The target, an ACB domain-containing protein from Ditrysia: MSLDEQFSKVSTSVRNWKTTPSNDENLALYSLYKQATIGDVNIAEPSGMVENAKFKAWSGRKGISQDDAKKQYIDLAEKLAPKYA

The starting binder, a 119-residue nanobody: QVQLQESGGGLVQPGGSLRLSCAASGFTISDYGMYWVRQAPEKGLEWVSTIGRYLDTTYYKDSVKGRFTVSRDNAKNTLYLQMNSLKPEDAAQYYCARSRGPLSRSYYRGQGTQVTVSS

Backbone model:
Amino acid sequence: MSLDEQFSKVSTSVRNWKTTPSNDENLALYSLYKQATIGDVNIAEPSGMVENAKFKAWSGRKGISQDDAKKQYIDLAEKLAPKYA
Amino acid sequence: QVQLQESGGGLVQPGGSLRLSCAASGFTISDYGMYWVRQAPEKGLEWVSTIGRYLDTTYYKDSVKGRFTVSRDNAKNTLYLQMNSLKPEDAAQYYCARSRGPLSRSYYRGQGTQVTVSS
């Protein structure tokens, strides 16, 4: 199974988890997902409190390649799966 | 056929150390995230540690951080758990585990190895 196929299956599974991760865990997953699918942050800094937190988390991943972000996402999801899957 | 075989358990005094081994067959250990879990009498399975498949990122239950180290030797297809500064609450049957599929709730695990901590 290729890295892209594994990332797609894992990210789909995470979205279907019945128990919701903490806010910090969700920001970690979100930021790696955006870095994996888009790459470096490409939007202006937003003004809303929730959207600014997401922006800052994604910006913190800048410079990580899309493939490395996929690997980090999968590893983080595997760590969290015993709690939430 | 997927098989996992834990070994290295035993009786130690509080503050002692043990190194658990998990020999894997039927799959390549470096292709999967691997887990250590434990079960004390009259308790359910408790997650202890994870090692990630791609970056070997290690994660630990808070109560074992700084005392336990998970690692693997891909050439030997073997997972390890180095346990230092053991406490009575660490006494349990220890299992290594692998999920049956991407983030599956079903796991392969072995028969376990017993860790006993007493003075």

The site was a largely helical face of the target. The nanobody's CDR2 loop lay against target Q6 and the stretch from K71 to K79, while CDR3 reached target V10, S13 and the terminal A85. Binder Y35 and W47 rested on target P82. Residues are numbered sequentially along each chain, not by an antibody scheme.

Every structure and binding outcome here was computed, not measured. Each trial made one or more swaps in the best design so far, the incumbent, and was compared with it.

## Trial 1: Y59W

Binder Y59, in CDR2, touched only target K79. With Y59W adopted, the target was predicted to be held more tightly. Tryptophan kept K79 and also reached target D75 and L76, probably because its larger ring covered more of the helix. Binder W47 and T50 settled against K79 too. This variant became the incumbent.

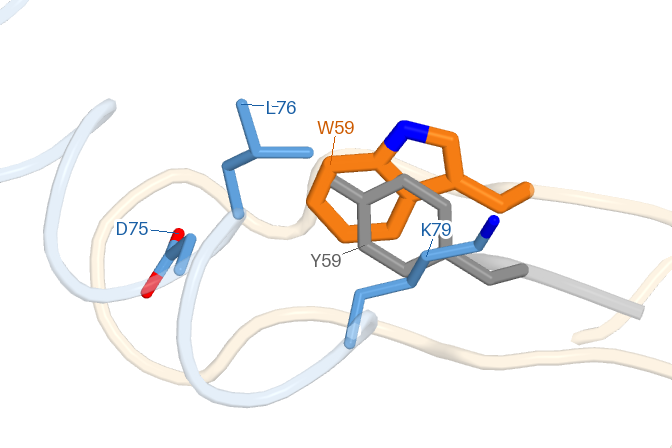
Y59W beside target D75, L76 and K79, with the old side chain gray, the new one orange and target residues blue. These views use one predicted model apiece and draw its polar contacts as dashes; a bond that most other predictions lack is treated as absent in the text.

## Trial 2: L103F and R105P

In CDR3, L103 lay against target V10, W17, A77, E78 and A81, while R105 hydrogen-bonded to the backbone of target P82 and A85. The model suggested that L103F with R105P left affinity far lower than before. The variant could not be placed reliably, so contacts could not explain the loss or assign it to either swap. Both were dropped.

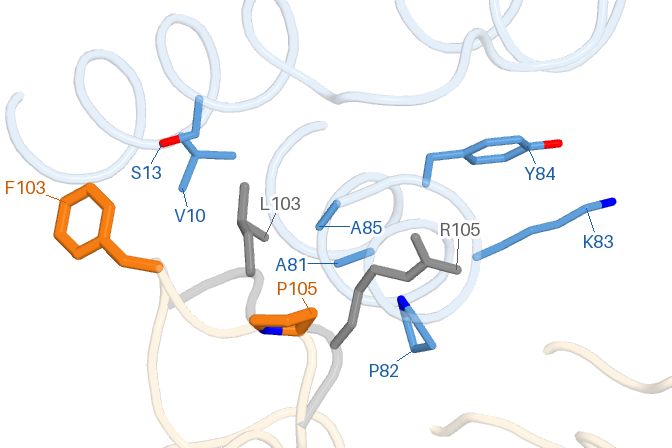
L103F and R105P laid onto the earlier pose, near target V10, S13 and A81 through A85.

## Trial 3: Y54T

Binder Y54 touched target L3, K71, I74 and D75 and hydrogen-bonded to Q6. The change was to threonine, and the predicted hold was neither tighter nor looser. T54 touched only K71, but binder R53 picked up target I74 and binder T57 picked up D75, which may have offset the missing ring. The incumbent stayed.

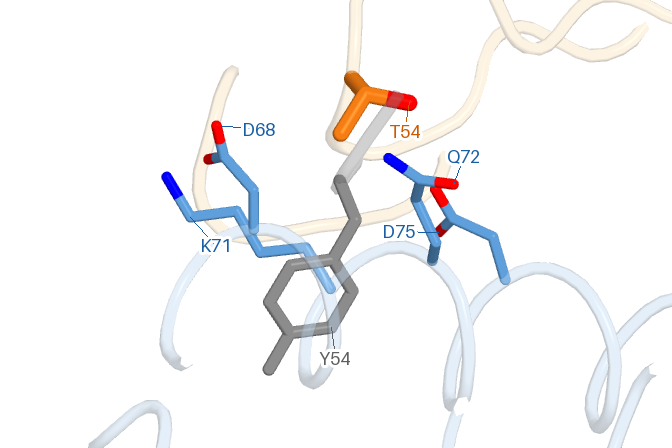
Y54T near target D68, K71, Q72 and D75, with the old binder laid onto the new pose.

## Trial 4: R53I

Binder R53 formed a salt bridge with target E78, a hydrogen bond to Q6 and a backbone hydrogen bond to D75. Our model suggested that R53I hindered recognition of the target. Isoleucine kept the backbone bond and leaned on E78, but a hydrocarbon side chain cannot supply the other polar contacts. That was the likely cost, and arginine stayed.

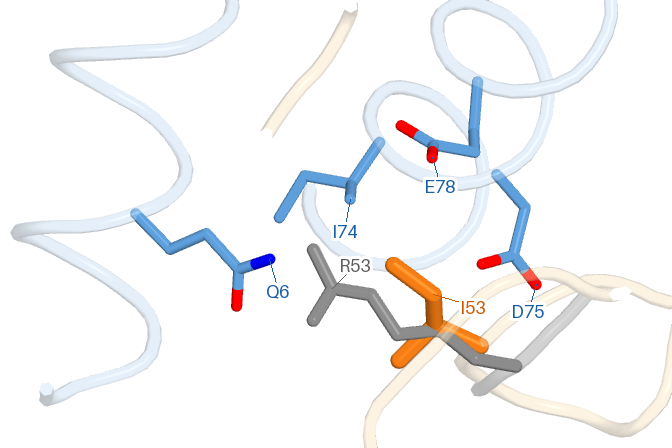
R53I with target Q6, I74, D75 and E78.

## Trial 5: R53H

The same arginine, with its links to target Q6, D75 and E78, became histidine. What R53H did to predicted binding was weaken it. No dependable pose emerged, though histidine, being shorter and mostly uncharged, would plausibly make a poorer partner for E78. The swap was set aside.

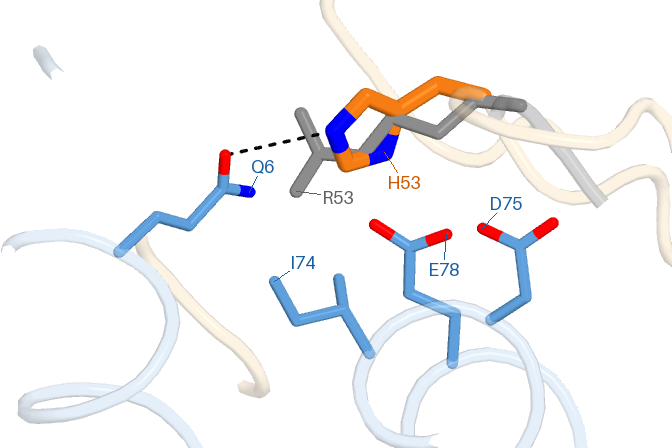
R53H with target Q6, I74, D75 and E78.

## Trial 6: W59Y and R100K

Binder W59 covered target D75, L76 and K79, whereas R100 in CDR3 had no lasting contact with the target. With W59Y and R100K adopted, the target was expected to be held more weakly. Tyrosine reached only K79, and K100 found no steady partner either. The smaller ring was the likelier cause, since it reversed trial 1. Neither swap was kept.

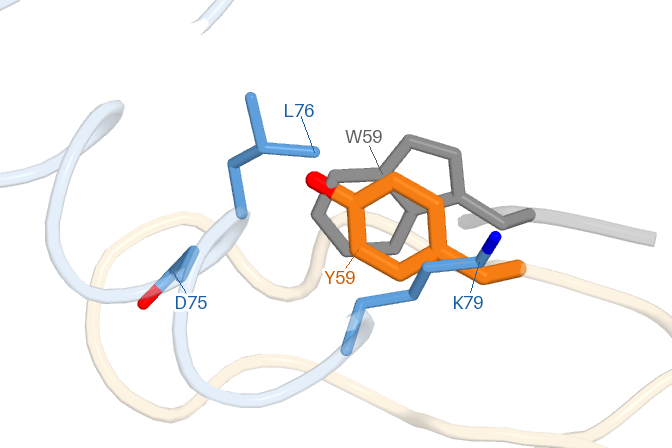
W59Y with target D75, L76 and K79.

## Trial 7: W59N

Here asparagine replaced the tryptophan lying across target D75, L76 and K79. The model suggested that W59N left affinity lower than before. The binder shifted, and N59 touched K79 and hydrogen-bonded to its backbone, while binder W47 and T50 lost that lysine. New polar contacts apparently could not replace a broad ring, and W59 remained.

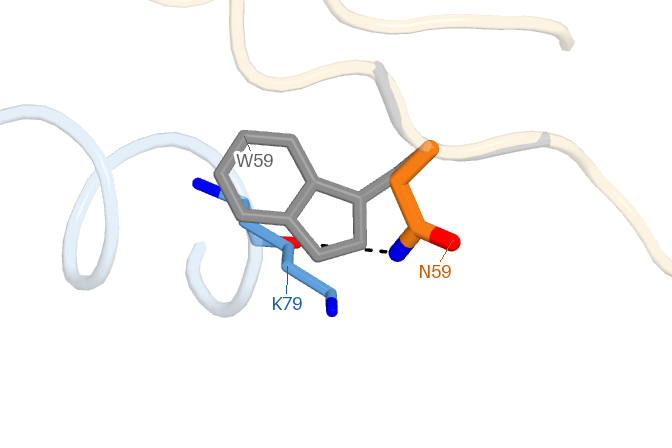
W59N beside target K79, with the old binder laid onto the new pose.

## Trial 8: R105Y

Binder R105 hydrogen-bonded to the target backbone at P82 and A85. The change to tyrosine had little effect on the computed hold. Y105 rested against target A81 and A85, while binder L103 lost target W17, A77 and E78. The new packing may have balanced the losses, or the arginine's bonds may have mattered little. The incumbent stood.

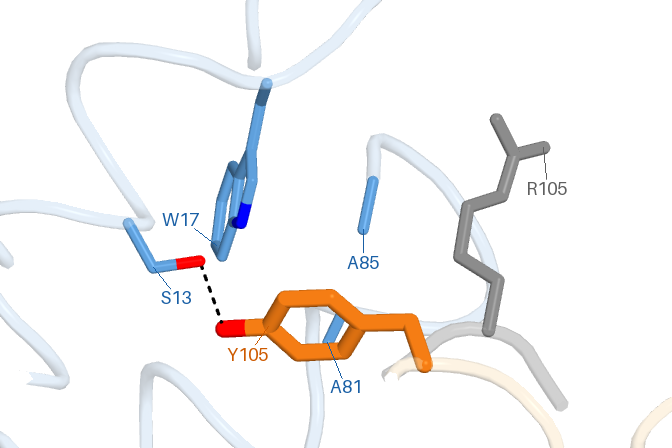
R105Y near target S13, W17, A81 and A85, with the old binder laid onto the new pose.

## Trial 9: D56N and R105P

Binder D56 only grazed target D75, and R105 held the target's tail. Our model suggested that D56N with R105P did not appreciably affect recognition. N56 still grazed D75, and proline made no stable contact. R105 therefore looked dispensable, which pointed toward L103F, alone or combined with proline, as the trouble in trial 2. Neither swap was carried forward.

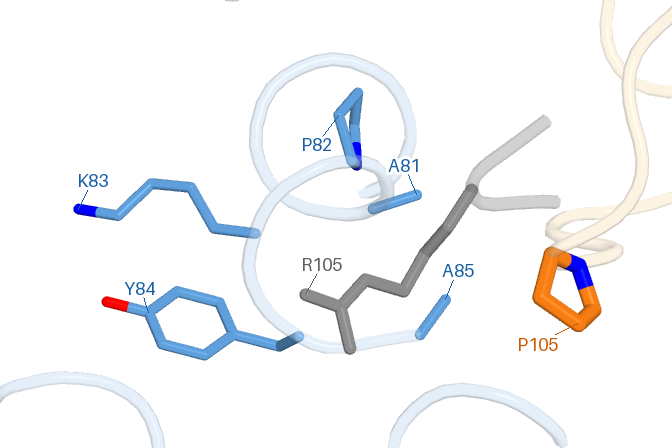
R105P beside target A81 through A85.

## Trial 10: D56G

Binder D56, at the fringe of target D75, lost its side chain altogether. What D56G did to modelled binding was strengthen it. The contacts did not explain why, since glycine gained none and binder Y107 lost target P82. Removing a negative charge near D75 might have helped, but uncharged asparagine had brought no gain in trial 9's pair, so glycine's backbone freedom may have mattered more. G56 joined W59 in the incumbent.

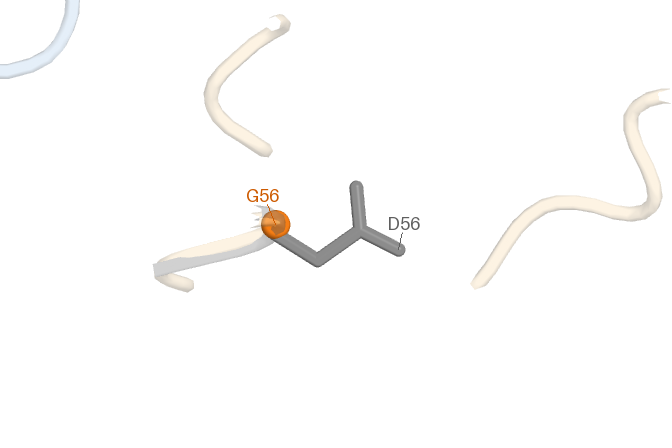
D56G, with no target residue close enough to be drawn.

## Trial 11: G56N and W59Y

Binder G56 skimmed target D75, and W59 spanned D75, L76 and K79. With G56N and W59Y adopted, the target was predicted to be held far more weakly. N56 remained peripheral, Y59 reached only K79, and binder Y54 lost its packing against D75. Reduced coverage and a less flexible loop may both have contributed. The pair was discarded.

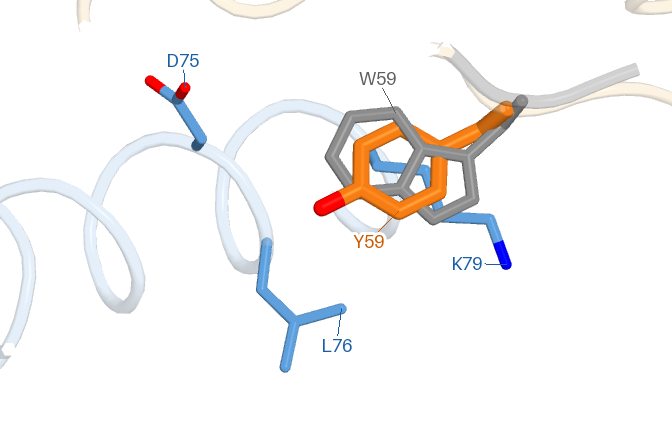
W59Y with target D75, L76 and K79.

## Trial 12: R53E

In this incumbent, R53 paired with target E78 and bonded through its backbone to target D75. The model suggested that R53E left affinity far lower than before. Glutamate made hydrogen bonds to target Q6, D75 and E78, but it also placed a negative charge beside E78. Turning attraction into repulsion probably outweighed those bonds, and R53 was retained.

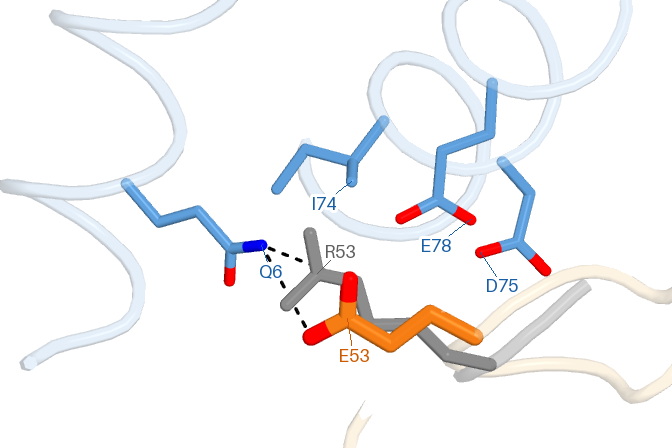
R53E with target Q6, I74, D75 and E78.

## Trial 13: W59Y

This time the tryptophan over target D75, L76 and K79 was swapped alone. The change was W59Y, and the predicted hold was looser. Tyrosine again kept only K79, which binder W47 and T50 no longer touched. The drop was smaller than in trial 11, suggesting that G56N had carried its own cost there. The incumbent was unchanged.

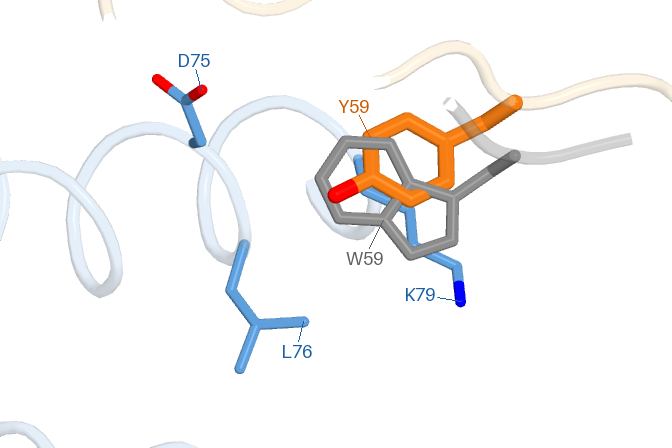
W59Y against target D75, L76 and K79.

## Trial 14: T50D and R53K

Binder T50 touched target K79, and R53 formed the salt bridge to target E78. Our model suggested that T50D with R53K severely hindered recognition. There was no trustworthy pose to interpret. Keeping a positive charge at position 53 was not enough in this pair, though either swap could have been responsible. Both were dropped.

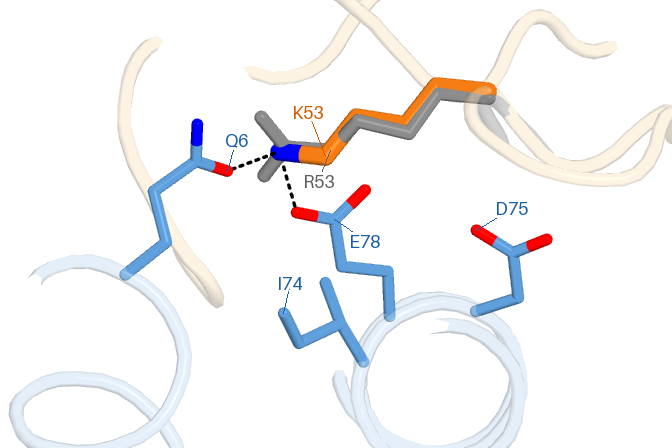
R53K with target Q6, I74, D75 and E78.

## Trial 15: L103I

Binder L103 nestled among target V10, S13, W17, A77, E78 and A81. What L103I did to computed binding was weaken it. Isoleucine lost S13 and W17, perhaps because branching closer to the backbone suited the space between the helices less well. Leucine stayed.

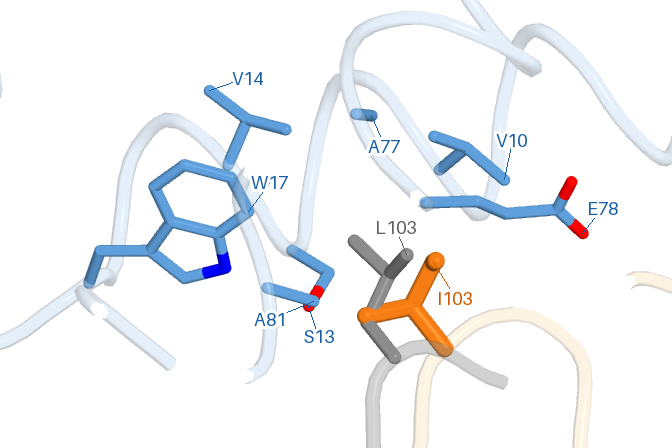
L103I among target V10, S13, V14, W17, A77, E78 and A81.

## Trial 16: T50Y and L103W

Binder T50 sat against target K79, and L103 occupied that same space between helices. With T50Y and L103W adopted, the target was expected to be held about equally tightly. Y50 kept K79, while W103 kept most of leucine's contacts, trading target W17 for A85. A large ring could apparently fit there, although the swaps might have offset each other. Neither was kept.

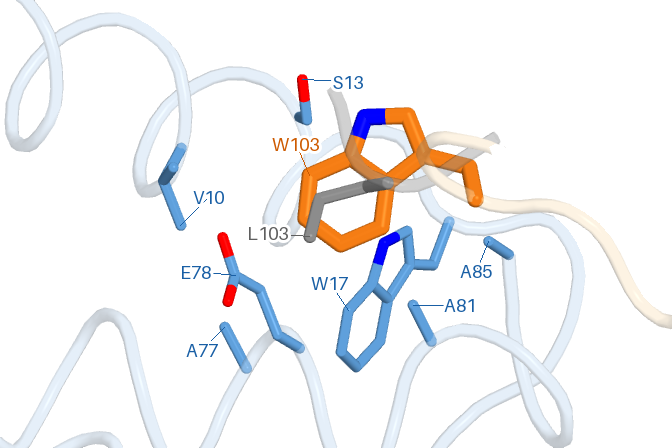
L103W among target V10, S13, W17, A77, E78, A81 and A85.

## Trial 17: G33A and Y54T

Binder G33, in CDR1, only brushed target E78, and Y54 lay against target L3, K71, I74 and D75. The model suggested that G33A with Y54T left affinity far higher than before. T54 packed against K71 and I74 and hydrogen-bonded to D75 and the backbone of K71. Binder T57 gained a hydrogen bond to D75, and R53 added packing against E78, although L103 lost target W17 and A77.

The richer bonding around D75 was a plausible reason, but Y54T alone had been neutral in trial 3, before G56 arrived. A33 still only brushed E78, so it may have helped indirectly, as may G56. Both swaps entered the incumbent, with the credit unresolved.

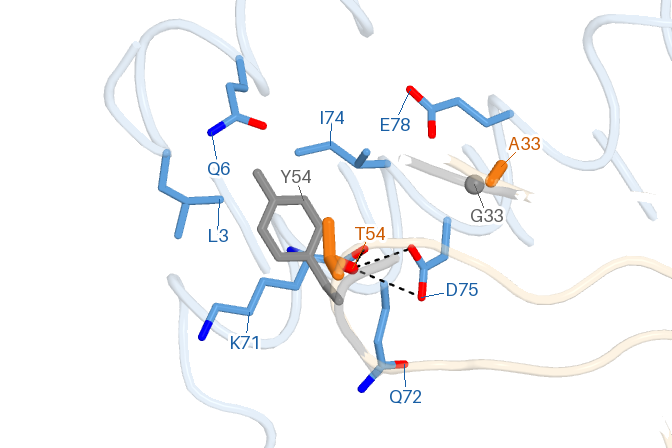
Y54T and G33A with target L3, Q6, K71, Q72, I74, D75 and E78.

## What the target wants

The best design carried G33A, Y54T, D56G and Y59W, and was predicted to bind far better than the start, with a confidently modelled interface.

Its sequence: QVQLQESGGGLVQPGGSLRLSCAASGFTISDYAMYWVRQAPEKGLEWVSTIGRTLGTTWYKDSVKGRFTVSRDNAKNTLYLQMNSLKPEDAAQYYCARSRGPLSRSYYRGQGTQVTVSS

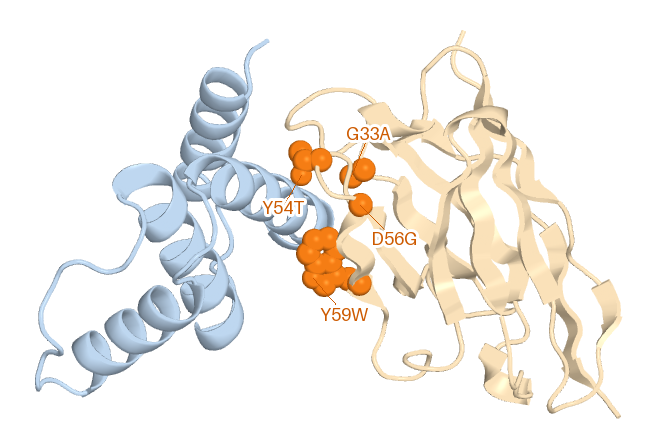
The whole final complex, with the target pale blue, the binder pale orange and side chains that differ from the start as orange spheres.

The predictions favored an interface carried by CDR2 along the target helix from K71 to K79. They preferred arginine at binder position 53, paired with target E78, and tryptophan at 59, spread over target D75, L76 and K79. Glycine did best at 56. Threonine at 54, in the company of A33 and G56, joined binder L55 and T57 in hydrogen-bonding to target D75.

In CDR3, the predictions favored leucine over isoleucine at 103 and tolerated tryptophan there alongside T50Y, while position 105 seemed permissive. They argued against smaller side chains at 59, against neutral or especially acidic ones at 53, and against the pairs L103F with R105P and T50D with R53K.